Side-chain substitutions in a nanobody directed at a dinitrogenase iron-molybdenum cofactor biosynthesis domain

The starting design was a nanobody of 116 residues, which sat against a dinitrogenase iron-molybdenum cofactor biosynthesis domain-containing protein mainly through its second complementarity-determining region (CDR2). All structures and binding outcomes described here were predicted from models of the complex, and none was measured.

Target sequence: MAKKIIIPVENQNGLEAKLAGHFGRAPYFAVIEMEENGELVSLKTVANFDEHFGGRGHAHDNILSEKPDIIIVYGMGPRGLASMAEAGVLVLKAQGNTVQEVLAAFRENKLEVIAEGCDHGHHCH

Starting nanobody: QVQLVESGGGLVQPRGSLRLSCAASGFTFNNYIVSWYRQAPGKEREMVSTIFMLFSLTNYSDSVKGRFTISRDNAKNTVYLHMNSLKPEDTAVYYCNAASPSSNPWGQGTQVTVSS

A model of the two together, with the target as the first chain:
């Protein structure tokens, strides 16, 4: 069964799209379906309405409506990490500059989990 | 309460085999990255192998590739490390770790000793 991966990106260039530096302010998201063996099933790019159309503060909730299993980012703020943890969404630290490079590292299981630190969180339990 | 319990360590001769087990209680491994680490006396803890539970994606350190295999039994909520062709330099305490957005438990470790 295919799993859904979301990656914040700077443009609509599919596998060649460069990752955005910040999840909530990314202009676009790559929405990827991948089989358990690493086979790419589909890739689509959706606009971040909060960034492109003046929305306020709901980017991670909007992305959660896509029902991702995994989000791959360079970093995510504590509020976003808390939301992902509550939804059971795994957040991985990106290695590479493009979607293609990041997915190659992912297939090799080289990406580490980004976890909210316990020193600030009431949800470390 | 989430816990990981390693077992299966012991004394083994060179070129021997062992199977380590990491059993989870208080949670299931369904969306975790589960890893084996080891620490030899006087050395820093190092990664040995990882498995991404949502995918069947694995990784191994160069020192164990071809000799060790990580696997899982979802029905037993357990991850295994199958160690073959063991060498004295594999002597260490082996630790299991499971990482998710909400928790990152560690086991207490199991000793593996490879002697001639």
């Amino acid at each position: 069964m295919a799993k859904k991966i979301i990656i914040p990106v700077e443009n609509q260039n599919g596998l060649e799209a460069k990752l955005a530096g910040h999840f909530g302010r990314a202009p676009y998201f790559a929405v990827i379906e991948m089989e358990e063996n690493g086979e790419l099933v589909s890739l689509k790019t959706v606009a971040n309405f909060d960034e492109h159309f003046g929305g306020r503060g709901h980017a991670h909730d909007n992305i959660l409506s896509e029902k991702p299993d995994i989000i791959i980012v360079y970093g995510m703020g504590p509020r976003g990490l808390a939301s992902m943890a509550e939804a059971g969404v795994l957040v991985l630290k990106a290695q590479g500059n493009t979607v293609q490079e990041v997915l190659a590292a992912f297939r090799e299981n080289k990406l580490e989990v980004i976890a909210e630190g316990c020193d600030h969180g009431h949800h470390c339990h | 309460q989430v816990q990981l319990v390693e077992s299966g360590g012991g004394l083994v001769q060179p070129r021997g085999s062992l199977r380590l087990s990491c059993a989870a209680s208080g949670f299931t491994f369904n969306n975790y990255i589960v890893s084996w680490y080891r620490q030899a006396p006087g050395k820093e803890r190092e990664m040995v192998s990882t498995i991404f539970m949502l995918f069947s994606l694995t990784n191994y350190s160069d020192s164990v590739k071809g000799r060790f295999t990580i696997s899982r039994d979802n029905a037993k909520n357990t991850v295994y490390l199958h160690m073959n062709s063991l060498k004295p330099e594999d002597t260490a305490v082996y630790y299991c770790n499971a990482a998710s957005p909400s928790s990152n438990p560690w086991g207490q470790g199991t000793q593996v000793t490879v002697s001639s």

Residues were numbered sequentially along each chain, without an antibody numbering scheme. In CDR2, Phe52, Leu54, Phe55 and Leu57 covered a target surface where the hydrophobic Met34, Ile70, Leu90 and Phe106 lay among polar residues such as Lys3, Glu36, Asp69 and Arg107. The binder's Thr50, Leu57 and Asn59 all met target Asn109. In CDR1, Asn31 formed a hydrogen bond with the backbone of target Gly88, and Ile33 rested on target Val113. In CDR3, Ala99 touched the same valine, while Pro101 lay against target Ala85 and Leu90. Each variant was made from, and compared with, the best design at that point, termed the template.

1. Predicted affinity after p.Ala99Lys stood far above that of the starting design. The CDR3 lysine rested on target Val113, as the alanine had, and binder Asn31 gained a hydrogen bond to the backbone of target Asp69. A long, positively charged side chain may have suited a target stretch that includes Glu116, but no salt bridge appeared, and the contacts did not fully explain so large a gain. This variant became the template.

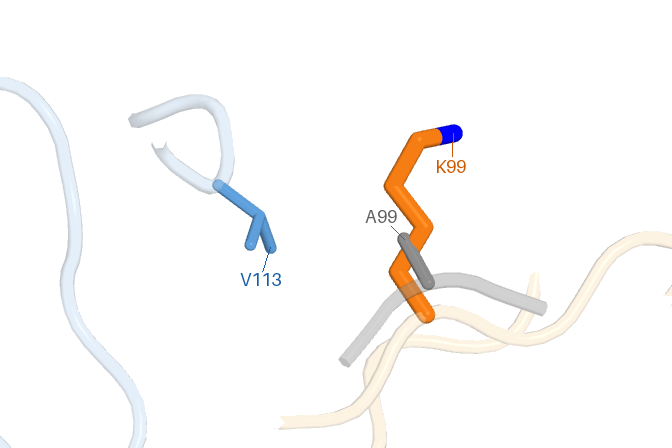
The p.Ala99Lys substitution beside target Val113, with the old side chain in gray, the new one in orange and the target in blue. In every panel, a dashed line is a polar contact in that particular model; only those that persist from model to model count as bonds in the text.

2. The effect of p.Leu54Lys on this binder was to lower its predicted affinity. The CDR2 leucine had lain against target Asp69, whereas the lysine formed a salt bridge with that residue and also touched target Lys3. The cost of removing water from a charge, and of placing it near another lysine, plausibly outweighed the new ion pair. Leu54 was retained.

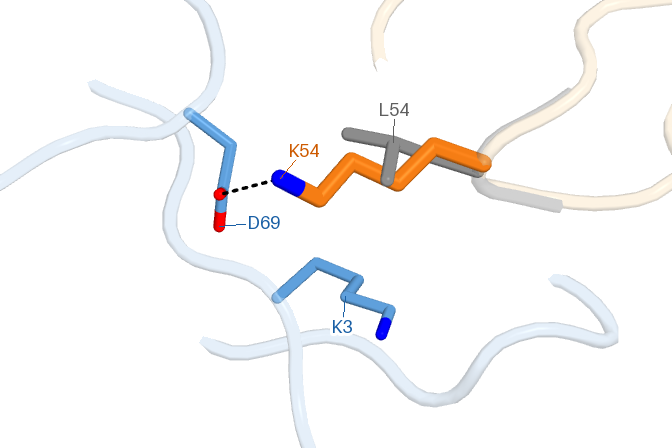
The p.Leu54Lys substitution with target Lys3 and Asp69.

3. When p.Lys99Ile was made, modelled recognition of the target deteriorated sharply. Isoleucine still touched target Val113, but binder Asn31 lost its hydrogen bonds to the backbone of target Asp69 and Gly88. Hydrophobic contact with the valine thus seemed insufficient to explain the advantage of lysine, and the branched side chain may have disturbed the seating of CDR1. Lys99 stayed in the template.

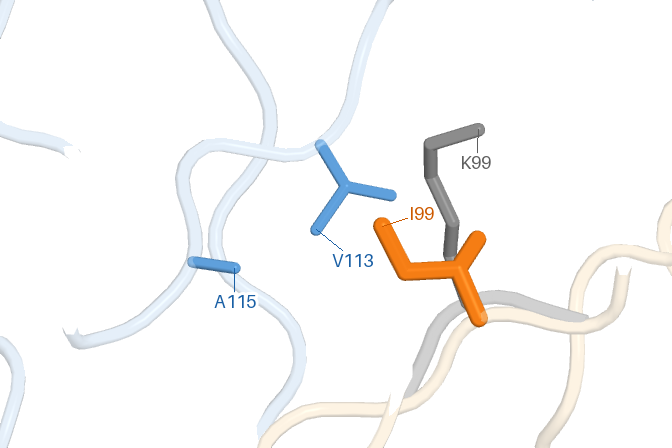
The p.Lys99Ile substitution with target Val113 and Ala115.

4. The p.Leu57Phe variant was predicted to bind more tightly than the template. Phenylalanine preserved the leucine's contacts with target Phe106, Arg107 and Asn109, including the hydrogen bond from its own backbone to Asn109, and also reached target Met34 and Gly38. The larger ring apparently allowed this CDR2 position to span the gap between the end of a target helix and a neighbouring loop. The substitution was carried forward with Lys99.

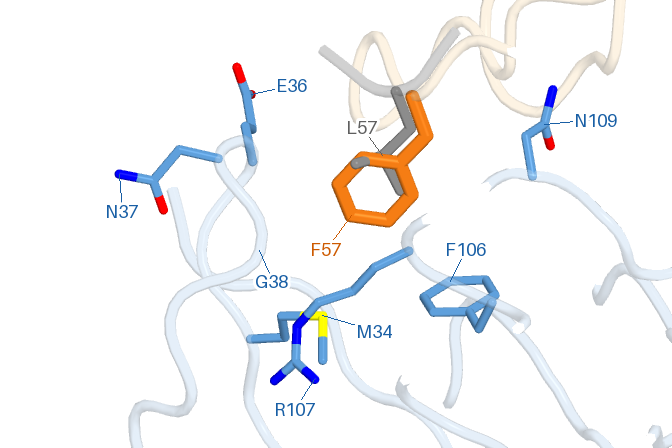
The p.Leu57Phe substitution among target Met34, Gly38, Phe106, Arg107 and Asn109.

5. The pair p.Thr50Ser/p.Pro101Trp had no appreciable effect on predicted binding. In CDR2, serine kept the hydrogen bond that threonine had made to target Asn109. In CDR3, proline had lain along target Gly88, Val89 and Leu90, whereas tryptophan touched Ala85 and Gly88. The hydrogen bonds from binder Asn31 to target Gly88 and from binder Phe57 to target Asn109 disappeared, as did contact between binder Ile33 and target Leu90. Gains and losses may have cancelled, and neither substitution was adopted.

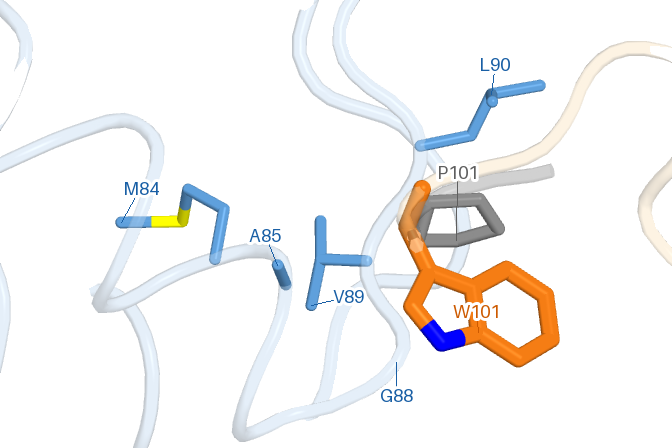
The p.Pro101Trp substitution with target Met84, Ala85, Gly88, Val89 and Leu90.

6. The p.Phe55Tyr variant's computed affinity for the target decreased greatly. Phe55 had occupied a site formed by target Lys3, Met34, Glu35, Glu36, Ile70 and Phe106, but the tyrosine variant could not be placed reliably on the target. Because tyrosine adds only a hydroxyl group, the site probably lacked either room or a hydrogen-bonding partner at the tip of the ring. Phe55 was kept.

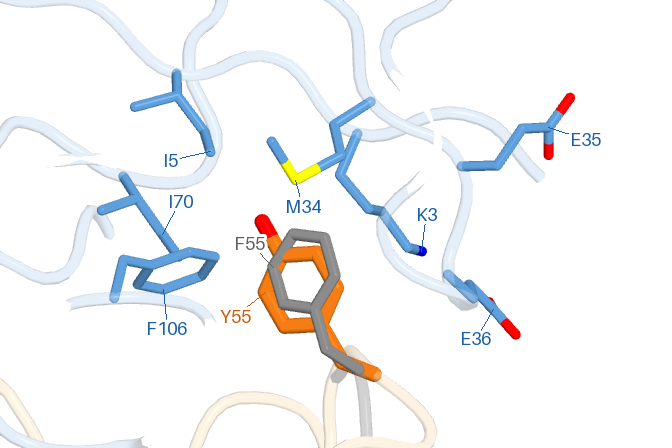
The p.Phe55Tyr substitution among target Lys3, Ile5, Met34, Ile70 and Phe106.

7. Expected affinity after p.Asn59Gln stood far below that of the template. The CDR2 asparagine had rested on target Asn109, while glutamine touched Glu108 and bonded to the backbone of Arg107. Binder Ser35 and Thr50 made new contacts with target Asn109, but binder Phe52 left target Ile70 and Leu90 for Arg107, and binder Phe57 lost target Phe106. The extra methylene group seemed to shift the nanobody, exchanging hydrophobic packing for less useful polar contacts. The template was unchanged.

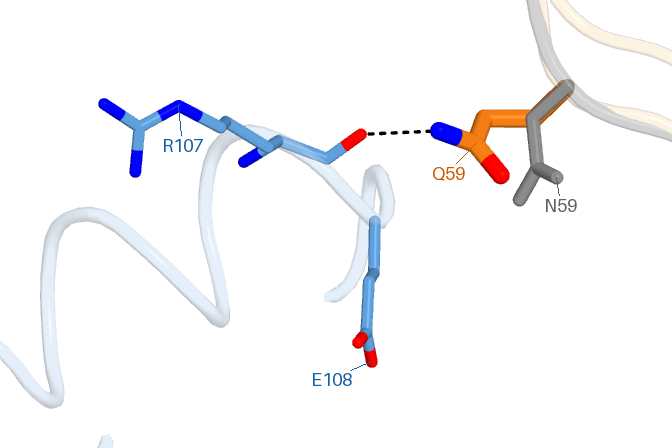
The p.Asn59Gln substitution beside target Arg107 and Glu108, with the earlier binder superimposed on the new pose.

8. Introducing p.Phe57Thr lowered the binder's predicted affinity severely. The backbone hydrogen bond to target Asn109 survived, but the ring's packing against target Met34, Gly38, Phe106, Arg107 and Asn109 was gone. The order of phenylalanine, then leucine, then threonine suggested that this position depended on the nonpolar surface its side chain could bury. Phe57 remained.

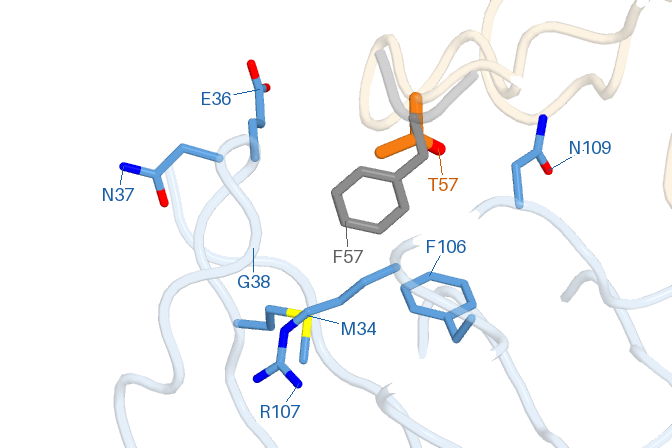
The p.Phe57Thr substitution among target Met34, Gly38, Phe106, Arg107 and Asn109.

9. With p.Phe55Trp/p.Pro101Lys in place, predicted recognition of the target deteriorated greatly. No dependable binding arrangement emerged, so new contacts could not be assigned in either CDR2 or CDR3. As with tyrosine, an enlarged ring at position 55 may have fitted poorly against target Ile70 and Phe106, although the lysine could also have been responsible. Both substitutions were discarded.

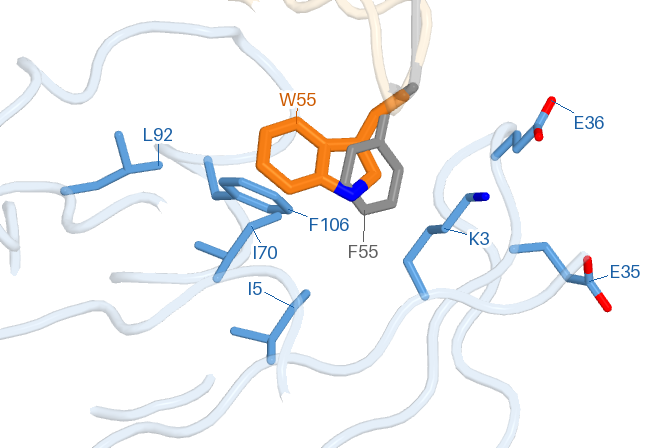
The p.Phe55Trp substitution near target Lys3, Ile5, Ile70, Leu92 and Phe106, with the variant superimposed on the earlier design's pose.

10. The p.Leu54Asn variant was modelled as a much looser binder than the template. Leucine had contacted target Lys3 and Asp69, whereas asparagine reached only Lys3. Together with the lysine result, this suggested that position 54 was better served by a nonpolar side chain despite its charged neighbours, whose carbon atoms can also provide a packing surface. Leu54 was again retained.

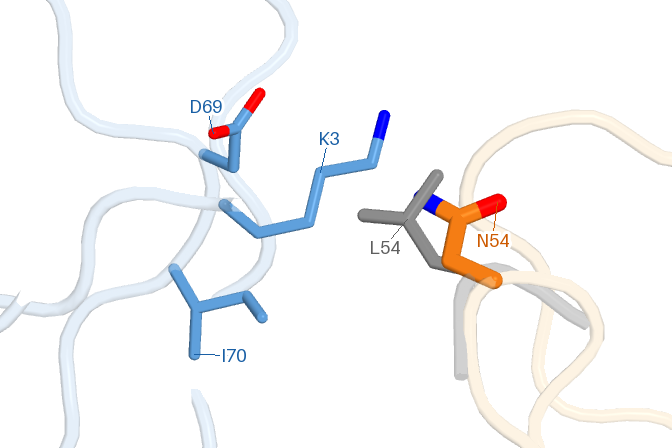
The p.Leu54Asn substitution with target Lys3, Asp69 and Ile70.

11. The substitution p.Pro101Ile was unfavorable to predicted binding. The residue moved from target Gly88, Val89 and Leu90 to Leu81, Met84, Ala85 and Val91, and formed a main-chain hydrogen bond with target Glu116. CDR2 also gained contacts, including a bond from Ser56 to the backbone of target Glu36. However, binder Asn31 and Phe57 lost their hydrogen bonds to target Asp69 and Asn109, respectively, and binder Ile33 left target Leu90. The contacts did not show why the balance was negative. The template kept its proline.

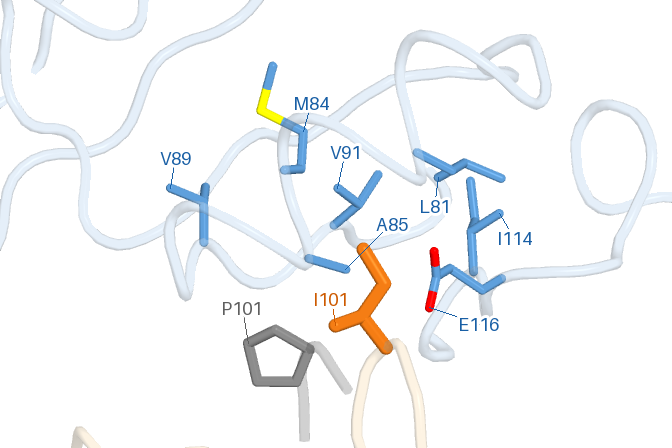
The p.Pro101Ile substitution among target Leu81, Met84, Ala85, Val91 and Glu116.

12. The p.Phe52Leu/p.Pro101Thr variant's predicted affinity increased. Leu52 held on to target Ile70 and Phe106, although both it and binder Ile33 lost contact with target Leu90. In place of the proline's packing, Thr101 touched target Ala85, formed hydrogen bonds to the backbone of Val89 and Val91, and paired its main chain with that of Glu116. Arg72 of the binder framework also gained a salt bridge with target Glu36. Threonine's hydroxyl could satisfy backbone groups in a way that isoleucine's side chain could not, which may have helped, but neither substitution was tested alone. Both entered the template.

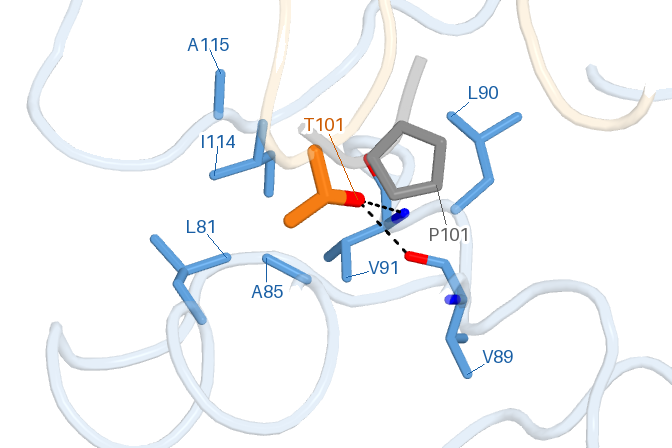
The p.Pro101Thr substitution among target Leu81, Ala85, Val89, Leu90 and Val91.

13. Computed affinity after p.Phe57Gln/p.Thr101Phe stood far below that of the new template. Gln57 touched target Arg107 and bonded through its backbone to Asn109, but lacked the ring's broad contact with Met34, Phe106 and the nearby loop. Phe101 spread over target Leu81, Ala82, Ala85, Ala115 and Glu116 while giving up the hydrogen bonds to Val89 and Val91. Binder Leu52 also lost target Ile70, among other changes. The earlier threonine result made position 57 a likely cause, without excluding position 101. Neither substitution was kept.

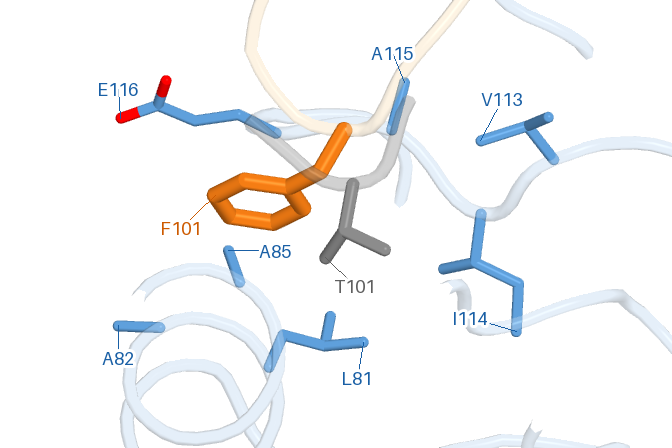
The p.Thr101Phe substitution among target Leu81, Ala82, Ala85, Ala115 and Glu116.

14. Introducing p.Ser56Asn left the binder's predicted affinity essentially unchanged. The CDR2 serine had bonded to the backbone of target Glu36 through both its main chain and its side chain, whereas asparagine made no persistent contact. Binder Asn31 and Leu54 also lost their interactions with target Asp69. These contacts appeared dispensable here, perhaps because water could replace the hydrogen bonds at little cost. The template retained Ser56.

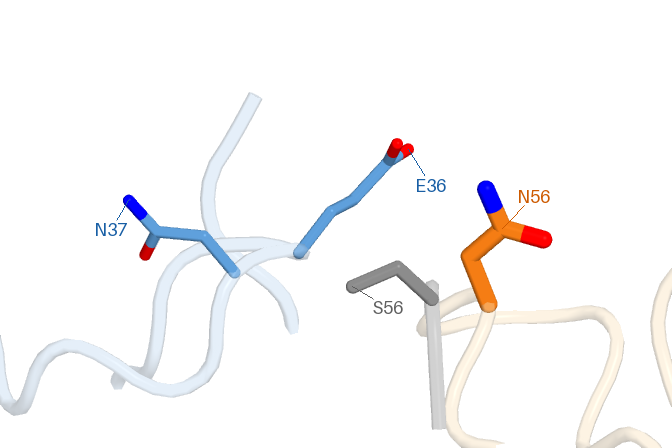
The p.Ser56Asn substitution beside target Glu36 and Asn37.

15. When p.Thr58His was made, modelled recognition of the target continued much as before. Both residues only grazed target Glu108 and Asn109, so this CDR2 side chain probably contributed little to the interface. The substitution was not carried forward.

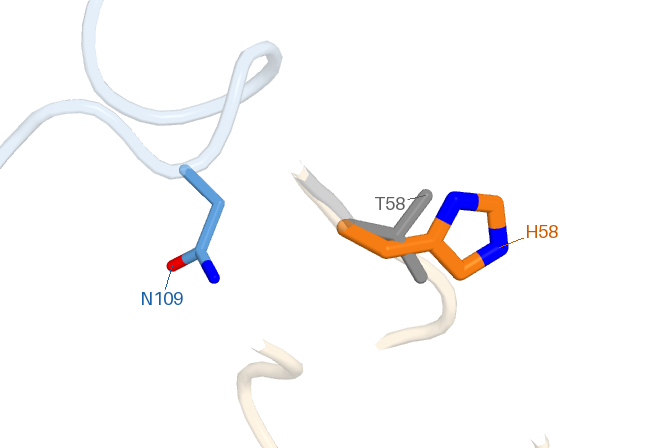
The p.Thr58His substitution beside target Asn109.

16. The p.Leu52Ala/p.Leu54Trp variant was expected to bind more loosely than the template. Ala52 no longer reached target Ile70 and Phe106 and merely brushed Asn109. Trp54 met the same target residues as leucine had, namely Lys3, Asp69 and Ile70. Binder Thr101 gained contact with target Met84, while binder Asn31 lost its bond to target Asp69. Lost hydrophobic packing at position 52 was a plausible cause, although the two effects were not separated. The template was unchanged.

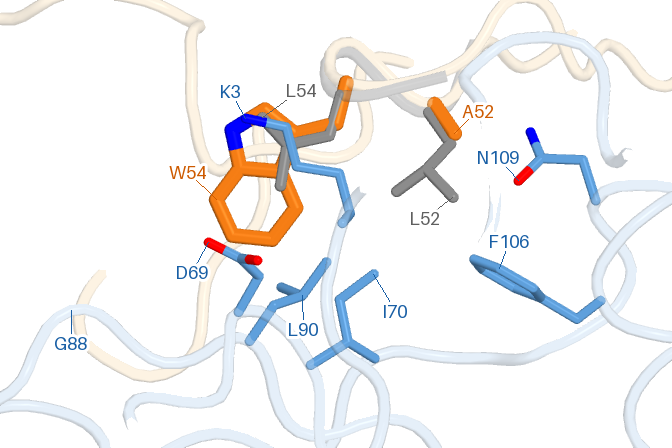
The p.Leu52Ala/p.Leu54Trp substitutions among target Lys3, Asp69, Ile70, Phe106 and Asn109.

The best design overall was variant 12, which carried p.Phe52Leu/p.Leu57Phe/p.Ala99Lys/p.Pro101Thr and was predicted to bind far better than the starting nanobody, with a confidently modelled interface.

Final nanobody: QVQLVESGGGLVQPRGSLRLSCAASGFTFNNYIVSWYRQAPGKEREMVSTILMLFSFTNYSDSVKGRFTISRDNAKNTVYLHMNSLKPEDTAVYYCNAKSTSSNPWGQGTQVTVSS

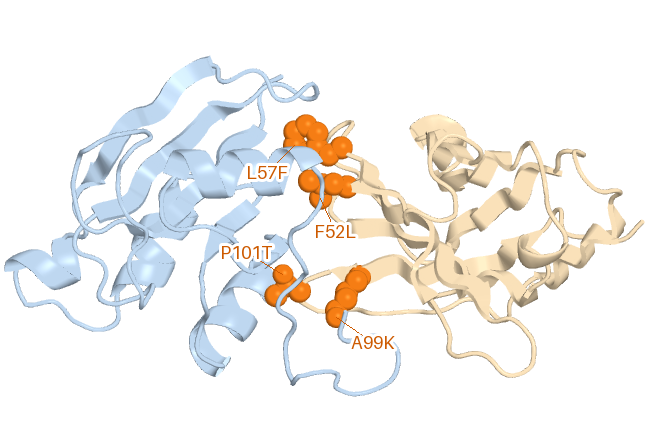
The whole final complex, with the target in pale blue, the binder in pale orange and the side chains that differ from the start as orange spheres.

Taken together, the predictions favored a hydrophobic CDR2 fitted closely to target Met34, Ile70 and Phe106, with phenylalanine at binder positions 55 and 57 and leucine at 54. They also favored asparagine at 59, beside target Asn109, and lysine at 99, over target Val113. Leucine at 52 was favored in combination with threonine at 101, whose small polar side chain bonded to the target backbone, while positions 56 and 58 tolerated the substitutions tried. The predictions argued against a larger ring at 55, polar replacements at 54 or 57, the longer glutamine at 59, and alanine or isoleucine at 99. With less certainty, they also argued against shrinking position 52 to alanine, and no variant with a bulky residue at 101 improved predicted binding.